The target is a nucleotidyltransferase domain-containing protein from Mucilaginibacter.

Target sequence: MDAIVADNLEEIKLLMQKHGVVKASLFGSAAKDTMTAESDVDFLVNFDSGLSIAEYGDNYFELIYALENLLQREVEIIAEKTLSNPYLIESINNSKVSLL

Starting binder sequence: QEEEEEEEDDEGLTEEELRRRRRRRYRRRLYRRGKKAFLQYMKEQGASKEEQRFYMDIFFPKMAAFLKRQQ

Predicted structure:
Amino acid sequence: MDAIVADNLEEIKLLMQKHGVVKASLFGSAAKDTMTAESDVDFLVNFDSGLSIAEYGDNYFELIYALENLLQREVEIIAEKTLSNPYLIESINNSKVSLL
Amino acid sequence: QEEEEEEEDDEGLTEEELRRRRRRRYRRRLYRRGKKAFLQYMKEQGASKEEQRFYMDIFFPKMAAFLKRQQ
């Protein structure tokens, strides 16, 4: 796990929970310790199914904004339920590190 | 995995132009992923086609503007 995530882990978890995330994993270069200056930070998340449609829409993007501000780099959020590509799923599962 | 931008052969670009192009590609990926996730969630919540269209028409343009402002 890259230091950018490890050093901010508690804030990341609080932001996730504040925005209705009930499960989160780090994957990609940050999880594999292969980050460069140009790497984004990749998160796989599950949102609470109790969120209203409006809350989901707001929380999805507000979480990205909050994490970009915290980590000072580009962040990608993938909702786990949208995954369908088996090669991507396998790649994520091979590298992911649980955060929540 | 799918190429969002067709043109990748931008030899001779300055560092600033390359950064701007990367930000544009990032913003488009964010928009596409967010749209997909939002559509999936609305279907899971049982939203009608009319409700889905309503939320899509309202939220995604606002999200795109929001992402541009964070720079």

Every structure and binding outcome described here is computed, and none has been measured.

The first variant changes binder Arg33 to Ala in helix 2, where the arginine forms a salt bridge with target Glu76 and rests against Ile78. Our model estimates that the edit boosts binding over the starting design, and this variant becomes the reference. The alanine only grazes target Tyr60, Ile77 and Ile78. Fitting a long, charged side chain beside these largely nonpolar residues may cost more than its salt bridge returns.

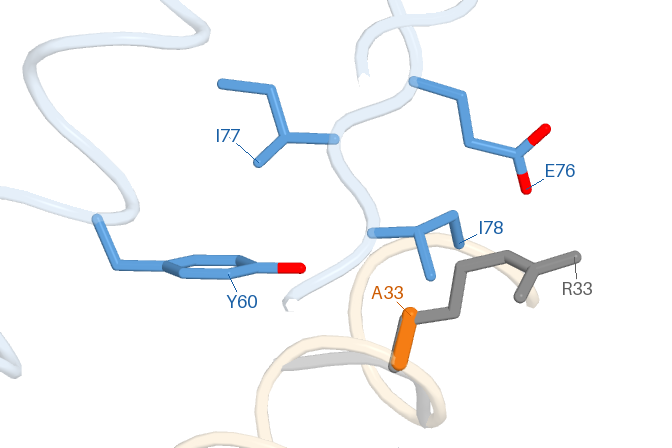
Arg33 to Ala near target Tyr60, Glu76, Ile77 and Ile78, with the old side chain gray, the new one orange and target residues blue. Here and below, any dashes link polar atoms that lie close in one sampled model; the description keeps to bonds found in a majority of the models.

Binder Leu30 to Asn is paired with Gln71 to Met. The leucine lies against target Ile64, while the terminal glutamine has no lasting partner. For this variant, predicted binding persists essentially unchanged, and the reference stands. Asn30 hydrogen-bonds to the backbone of target Val75 and Ile77, and Met71 reaches target Glu68 and Gln72 through Glu74. These gains may merely offset lost packing, including that on Ile64.

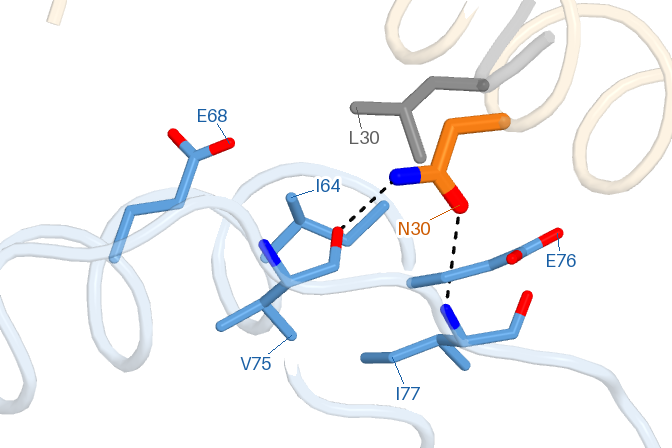
Leu30 to Asn near target Ile64, Val75, Glu76 and Ile77.

Binder Phe38 to Tyr adds a hydroxyl to a ring lying over target Ile53, Tyr56 and Gly57. The prediction is near parity in affinity, so Phe38 stays. Tyrosine keeps the packing and hydrogen-bonds to the backbone of target Ile53, which perhaps just repays the cost of taking the hydroxyl out of water.

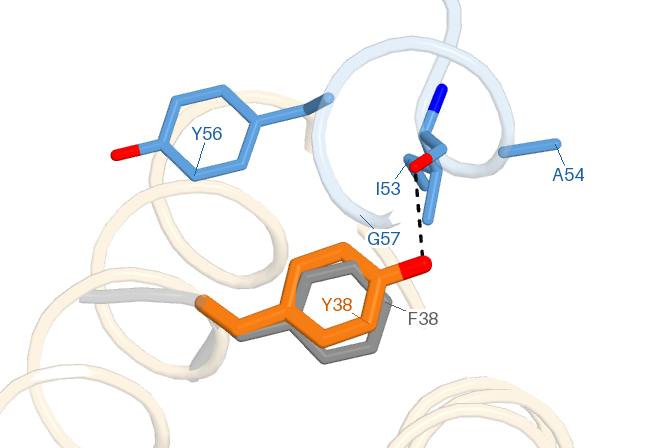
Phe38 to Tyr beside target Ile53, Tyr56 and Gly57.

The next variant combines binder Lys36 to Tyr, Phe66 to Gln and Leu67 to Met. The lysine hydrogen-bonds to the backbone of target Thr82; in helix 3, the phenylalanine covers target Phe61, Glu62 and Tyr65, and the leucine also meets Phe61. If these edits are made, the binder is expected to bind worse, and they are dropped. Tyr36 hardly reaches target Thr82 and Gln66 retains only target Tyr65, although Met67 still meets target Phe61 and adds a backbone hydrogen bond with Tyr65. Reduced aromatic packing and the lost lysine bond are both plausible causes.

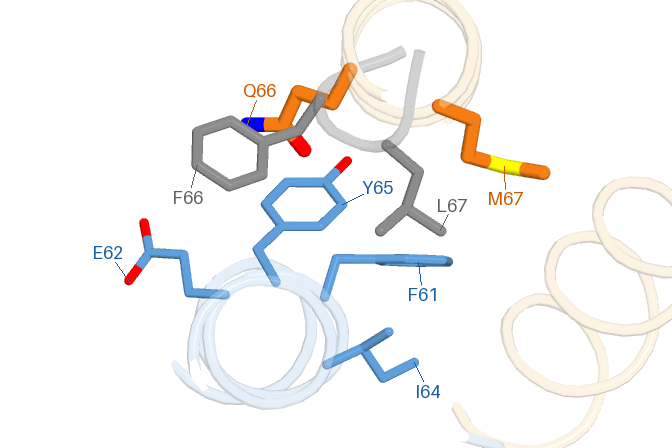
Phe66 to Gln and Leu67 to Met near target Phe61, Glu62 and Tyr65.

Binder Tyr26 to Arg comes with Leu67 to Ile. The tyrosine, in helix 2, hydrogen-bonds to target Glu68 and the Val75 backbone and leans on Glu74; the leucine touches target Phe61. For this pair, modelled binding is about steady, and the reference is kept. Arg26 preserves the backbone bond and forms salt bridges with target Glu68 and Glu74, while Ile67 loses target Phe61 and only brushes Tyr65. Better charge pairing may be cancelled by poorer packing.

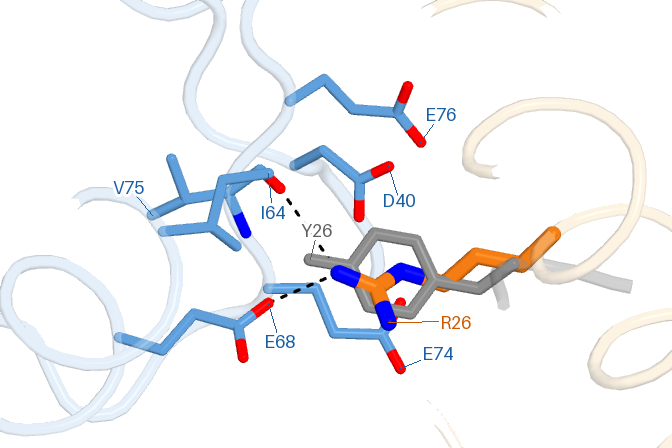
Tyr26 to Arg among target Asp40, Glu68, Glu74 and Val75.

Binder Tyr26 to Arg is next combined with Phe60 to Lys. The tyrosine again starts against target Glu68, Glu74 and Val75, whereas the phenylalanine, in helix 3, has no regular target contact. Our model estimates that the pair boosts binding, and both edits enter the reference. Arg26 bridges to target Asp40, Glu68 and Glu74 and holds the Val75 backbone; Lys60 finds no stable partner. Arginine seems suited to this acidic cluster, but since it brings no net gain alongside Ile67, retaining binder Leu67 or adding Lys60 may also matter.

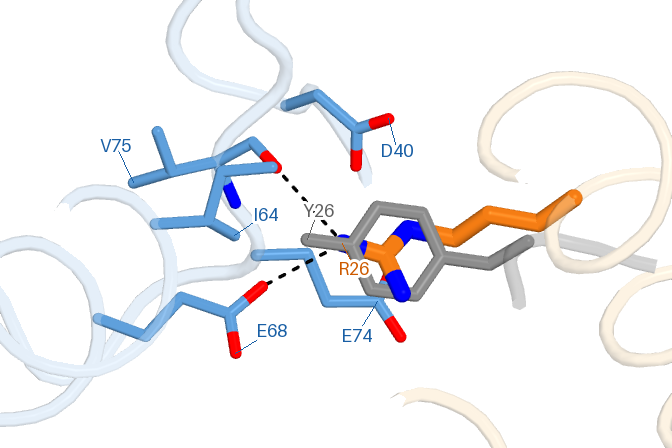
Tyr26 to Arg with target Asp40, Ile64, Glu68, Glu74 and Val75.

Binder Leu30 to Ile alters a residue that now rests on target Glu76. Predicted binding persists at about the same level, and Leu30 remains. Isoleucine makes only glancing contact with target Ile64 and Val75. Together with the asparagine variant, this suggests a tolerant position.

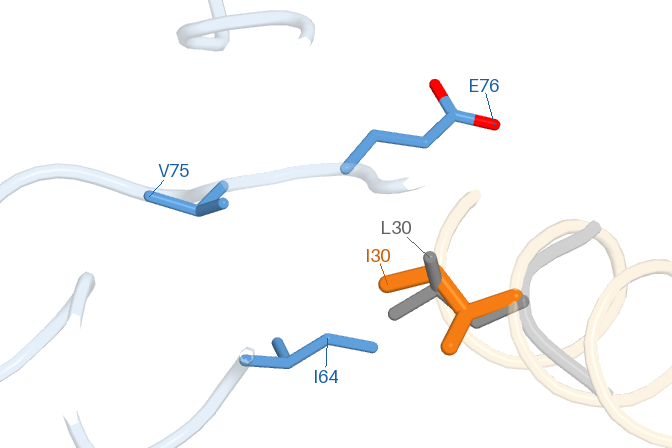
Leu30 to Ile near target Ile64, Val75 and Glu76.

Another variant makes binder Arg26 to Leu, Tyr41 to Phe and Gln70 to Glu. The arginine engages the acidic cluster, the tyrosine in helix 2 hydrogen-bonds to the backbone of target loop residues Asp48, Ser49 and Leu51, and the glutamine bonds to target Glu68. The result is a large loss of predicted affinity, and none is kept. Leu26 and Phe41 still pack against the target but lack those polar bonds, and Glu70 disengages, possibly repelled by target Glu68. Any of these losses could contribute.

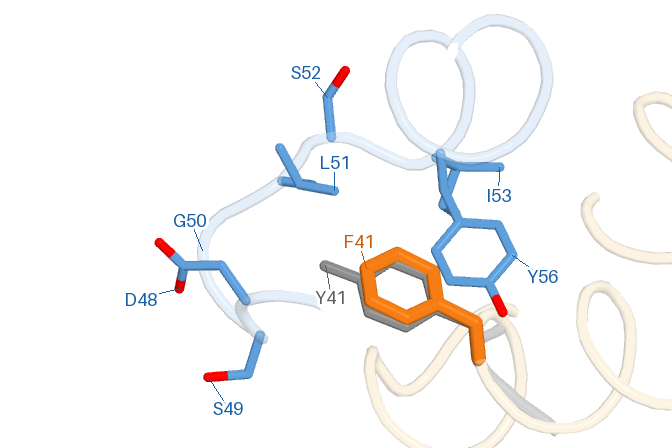
Tyr41 to Phe beside target Asp48, Ser49, Leu51 and Tyr56.

Binder Ala37 to Leu and Glu44 to Tyr both fall in helix 2. The alanine sits against target Tyr56 and Tyr60, and the glutamate pairs with target Lys81. With these edits, the binder is expected to bind far worse, so the reference holds. The variant cannot be placed reliably on the target, leaving its contacts unknown. Crowding by leucine or removal of the salt bridge might be responsible.

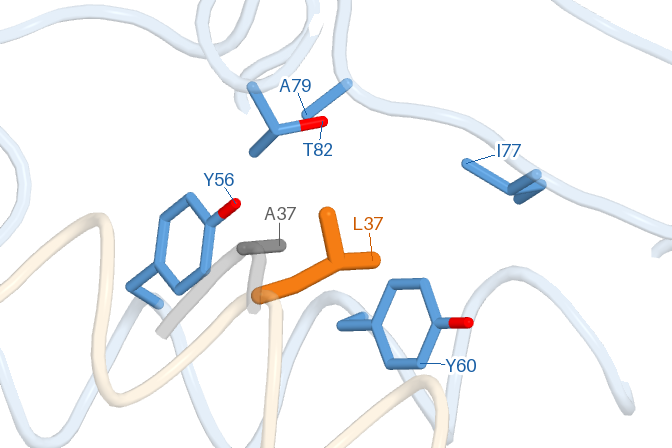
Ala37 to Leu with target Tyr56, Tyr60, Ile77 and Thr82.

Binder Tyr41 to Phe now accompanies Lys62 to Tyr and Phe66 to Met. The tyrosine bonds to the target loop, the lysine pairs with target Asp58, and the phenylalanine covers target Phe61, Ile64 and Tyr65. For this set, computed binding is much lower, and the edits are discarded. Phe41 keeps its packing without the hydrogen bonds, Tyr62 touches target Asp58 without a salt bridge, and Met66 contacts target Phe61, Glu62 and Tyr65. Both Phe41 variants fare badly, which implicates the hydroxyl, although neither isolates it.

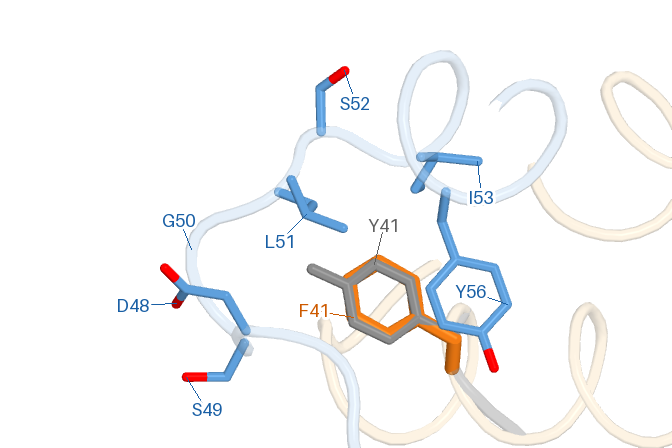
Tyr41 to Phe against target Asp48 through Ile53 and Tyr56.

Binder Arg26 to Lys is joined by Gln40 to Tyr. The arginine spans target Asp40, Glu68 and Glu74, and the glutamine lies on target Lys81 and Thr82. Our model estimates that these edits diminish binding, and neither is retained. Tyr40 keeps the same neighbours, but Lys26 holds only target Asp40. Positive charge alone is probably insufficient here, since arginine's broad guanidinium group can engage more partners than lysine's amine.

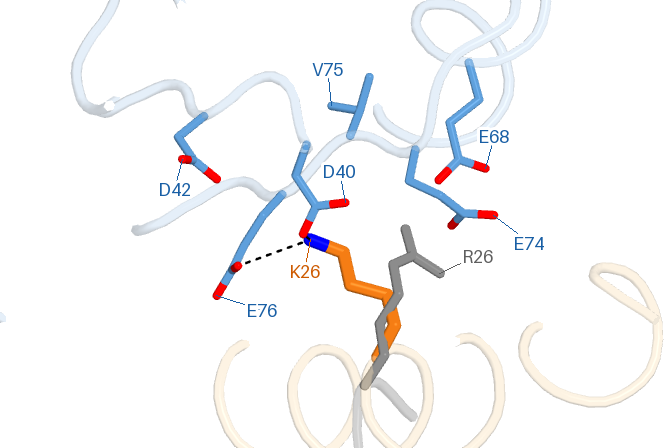
Arg26 to Lys among target Asp40, Glu68, Glu74 and Val75.

Binder Tyr31 to Arg, Ala47 to Leu and Tyr55 to Glu come together. Tyr31, in helix 2, has no persistent target contact; Ala47, in a loop, skims target Ile53; and Tyr55, in helix 3, rests on that same isoleucine. For this variant, predicted binding improves, making it the reference. Leu47 now packs against target Ile53, Glu55 maintains that contact, and Arg31 remains unpartnered. Fuller burial of the isoleucine is a plausible explanation, though the edits cannot be credited separately.

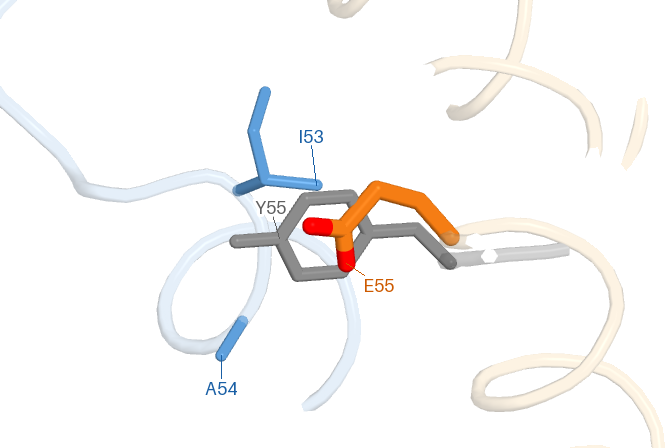
Tyr55 to Glu beside target Ile53 and Ala54.

Binder Arg22 to Lys, Arg23 to Met and Lys36 to Ala all lie in helix 2. Arg22 just reaches target Glu38, Arg23 has no settled partner, and Lys36 touches target Thr82. Predicted affinity is near parity, leaving the reference in place. Lys22 forms a salt bridge with target Glu38, Met23 stays free, and Ala36 still meets target Thr82. A bridge at the edge of the site may be worth little in water.

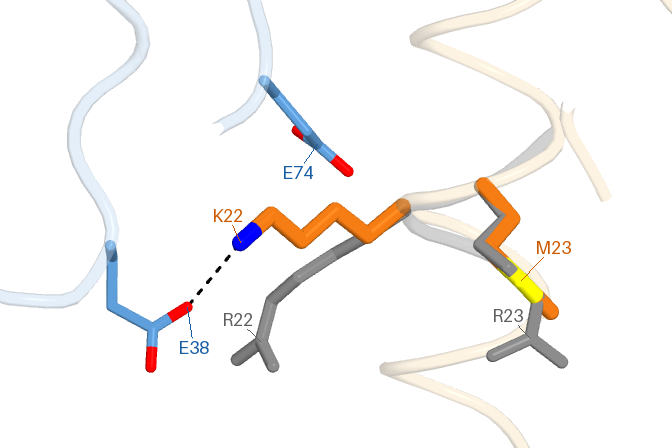
Arg22 to Lys and Arg23 to Met near target Glu38 and Glu74.

Binder Tyr41 to His and Gln45 to Asp change residues that both touch target Ile53 and hydrogen-bond to the target loop backbone, the glutamine at Ser49. If both edits are made, the binder is predicted to bind far worse, and they are set aside. The packing survives, but His41 bonds only to target Leu51 and Asp45 loses its hydrogen bond. This again suggests that packing cannot replace the bonds to this loop.

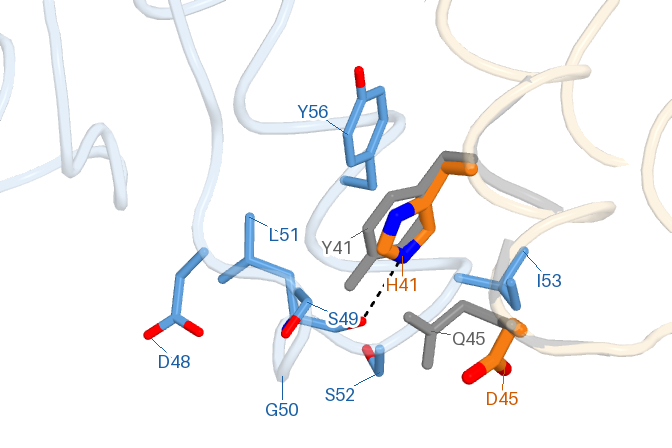
Tyr41 to His and Gln45 to Asp beside target Asp48, Ser49, Leu51 and Ile53.

Binder Asp9 to Pro affects a helix 1 residue with no sustained target contact. For this edit, modelled binding is roughly steady, and Asp9 is kept. Proline finds no partner either, so any disturbance of the helix is probably too remote to matter.

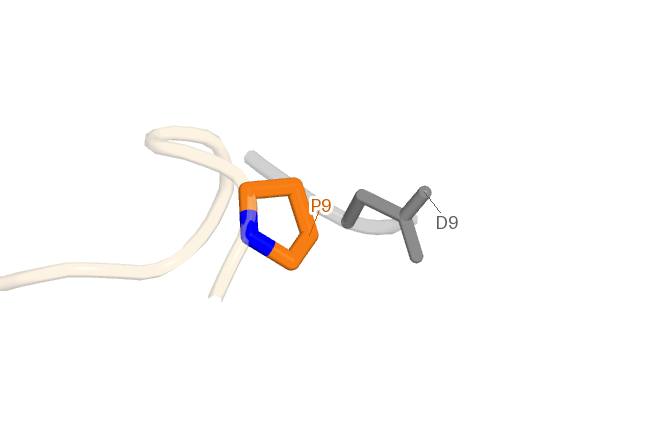
Asp9 to Pro, with no target residue close enough to be drawn.

Binder Arg22 to Lys and Lys36 to Ala are then made as a pair, replacing a faint contact with target Glu38 and packing on target Thr82. Our model estimates that they do not appreciably change binding, and the reference stands. Lys22 again bridges to target Glu38 and Ala36 stays against target Thr82, suggesting that neither original side chain is essential.

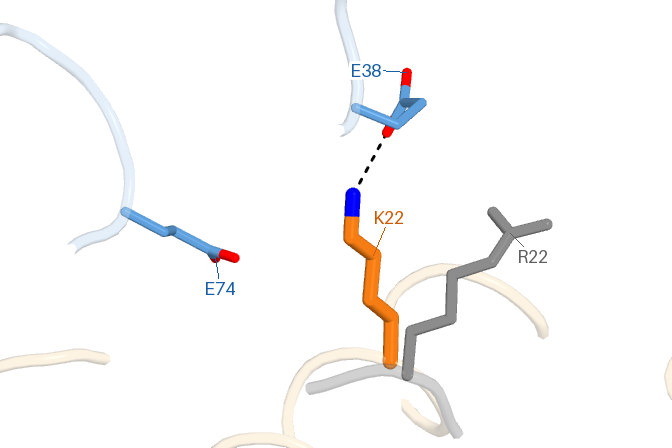
Arg22 to Lys near target Glu38 and Glu74.

The best design overall carries Tyr26 to Arg, Tyr31 to Arg, Arg33 to Ala, Ala47 to Leu, Tyr55 to Glu and Phe60 to Lys. It is predicted to bind far better than the start, with a confidently modelled interface.

Final binder sequence: QEEEEEEEDDEGLTEEELRRRRRRRRRRRLRRAGKKAFLQYMKEQGLSKEEQRFEMDIFKPKMAAFLKRQQ

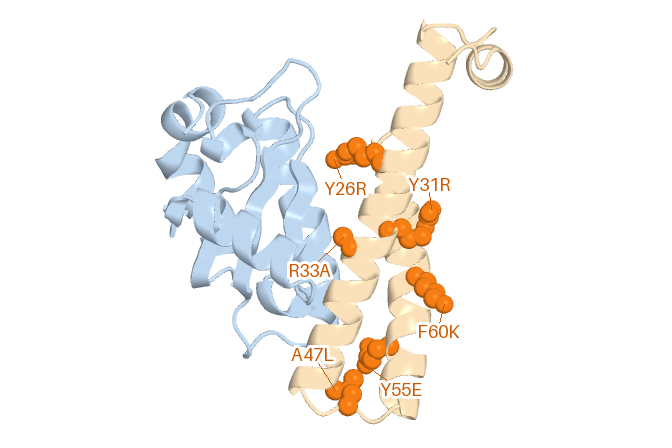
The whole final complex, with the target pale blue, the binder pale orange and side chains that differ from the start as orange spheres.

The predictions favor a binder whose helix 2 supplies well-placed polar groups: arginines at 26 and 29 for target Asp40, Glu68, Glu74 and Glu76, Tyr41 and Gln45 for the backbone of the target's Asp48 to Leu51 loop, and Glu44 for target Lys81. They favor small residues at binder positions 33 and 37, near target Tyr60. Nonpolar side chains at binder 38, 42 and 47 surround target Ile53, and those at 59, 63 and 66 cover target Phe61, while binder Lys62 pairs with target Asp58.

Only the gain from Ala33 is isolated; the other preferences are inferred from combined edits and modelled contacts. On that evidence, the predictions argue against replacing binder Tyr41, exchanging Arg26 for Lys or Leu, enlarging Ala37 or removing the ring of Phe66. Additional polar bonds from binder positions 22, 30 and 38 bring no evident predicted gain.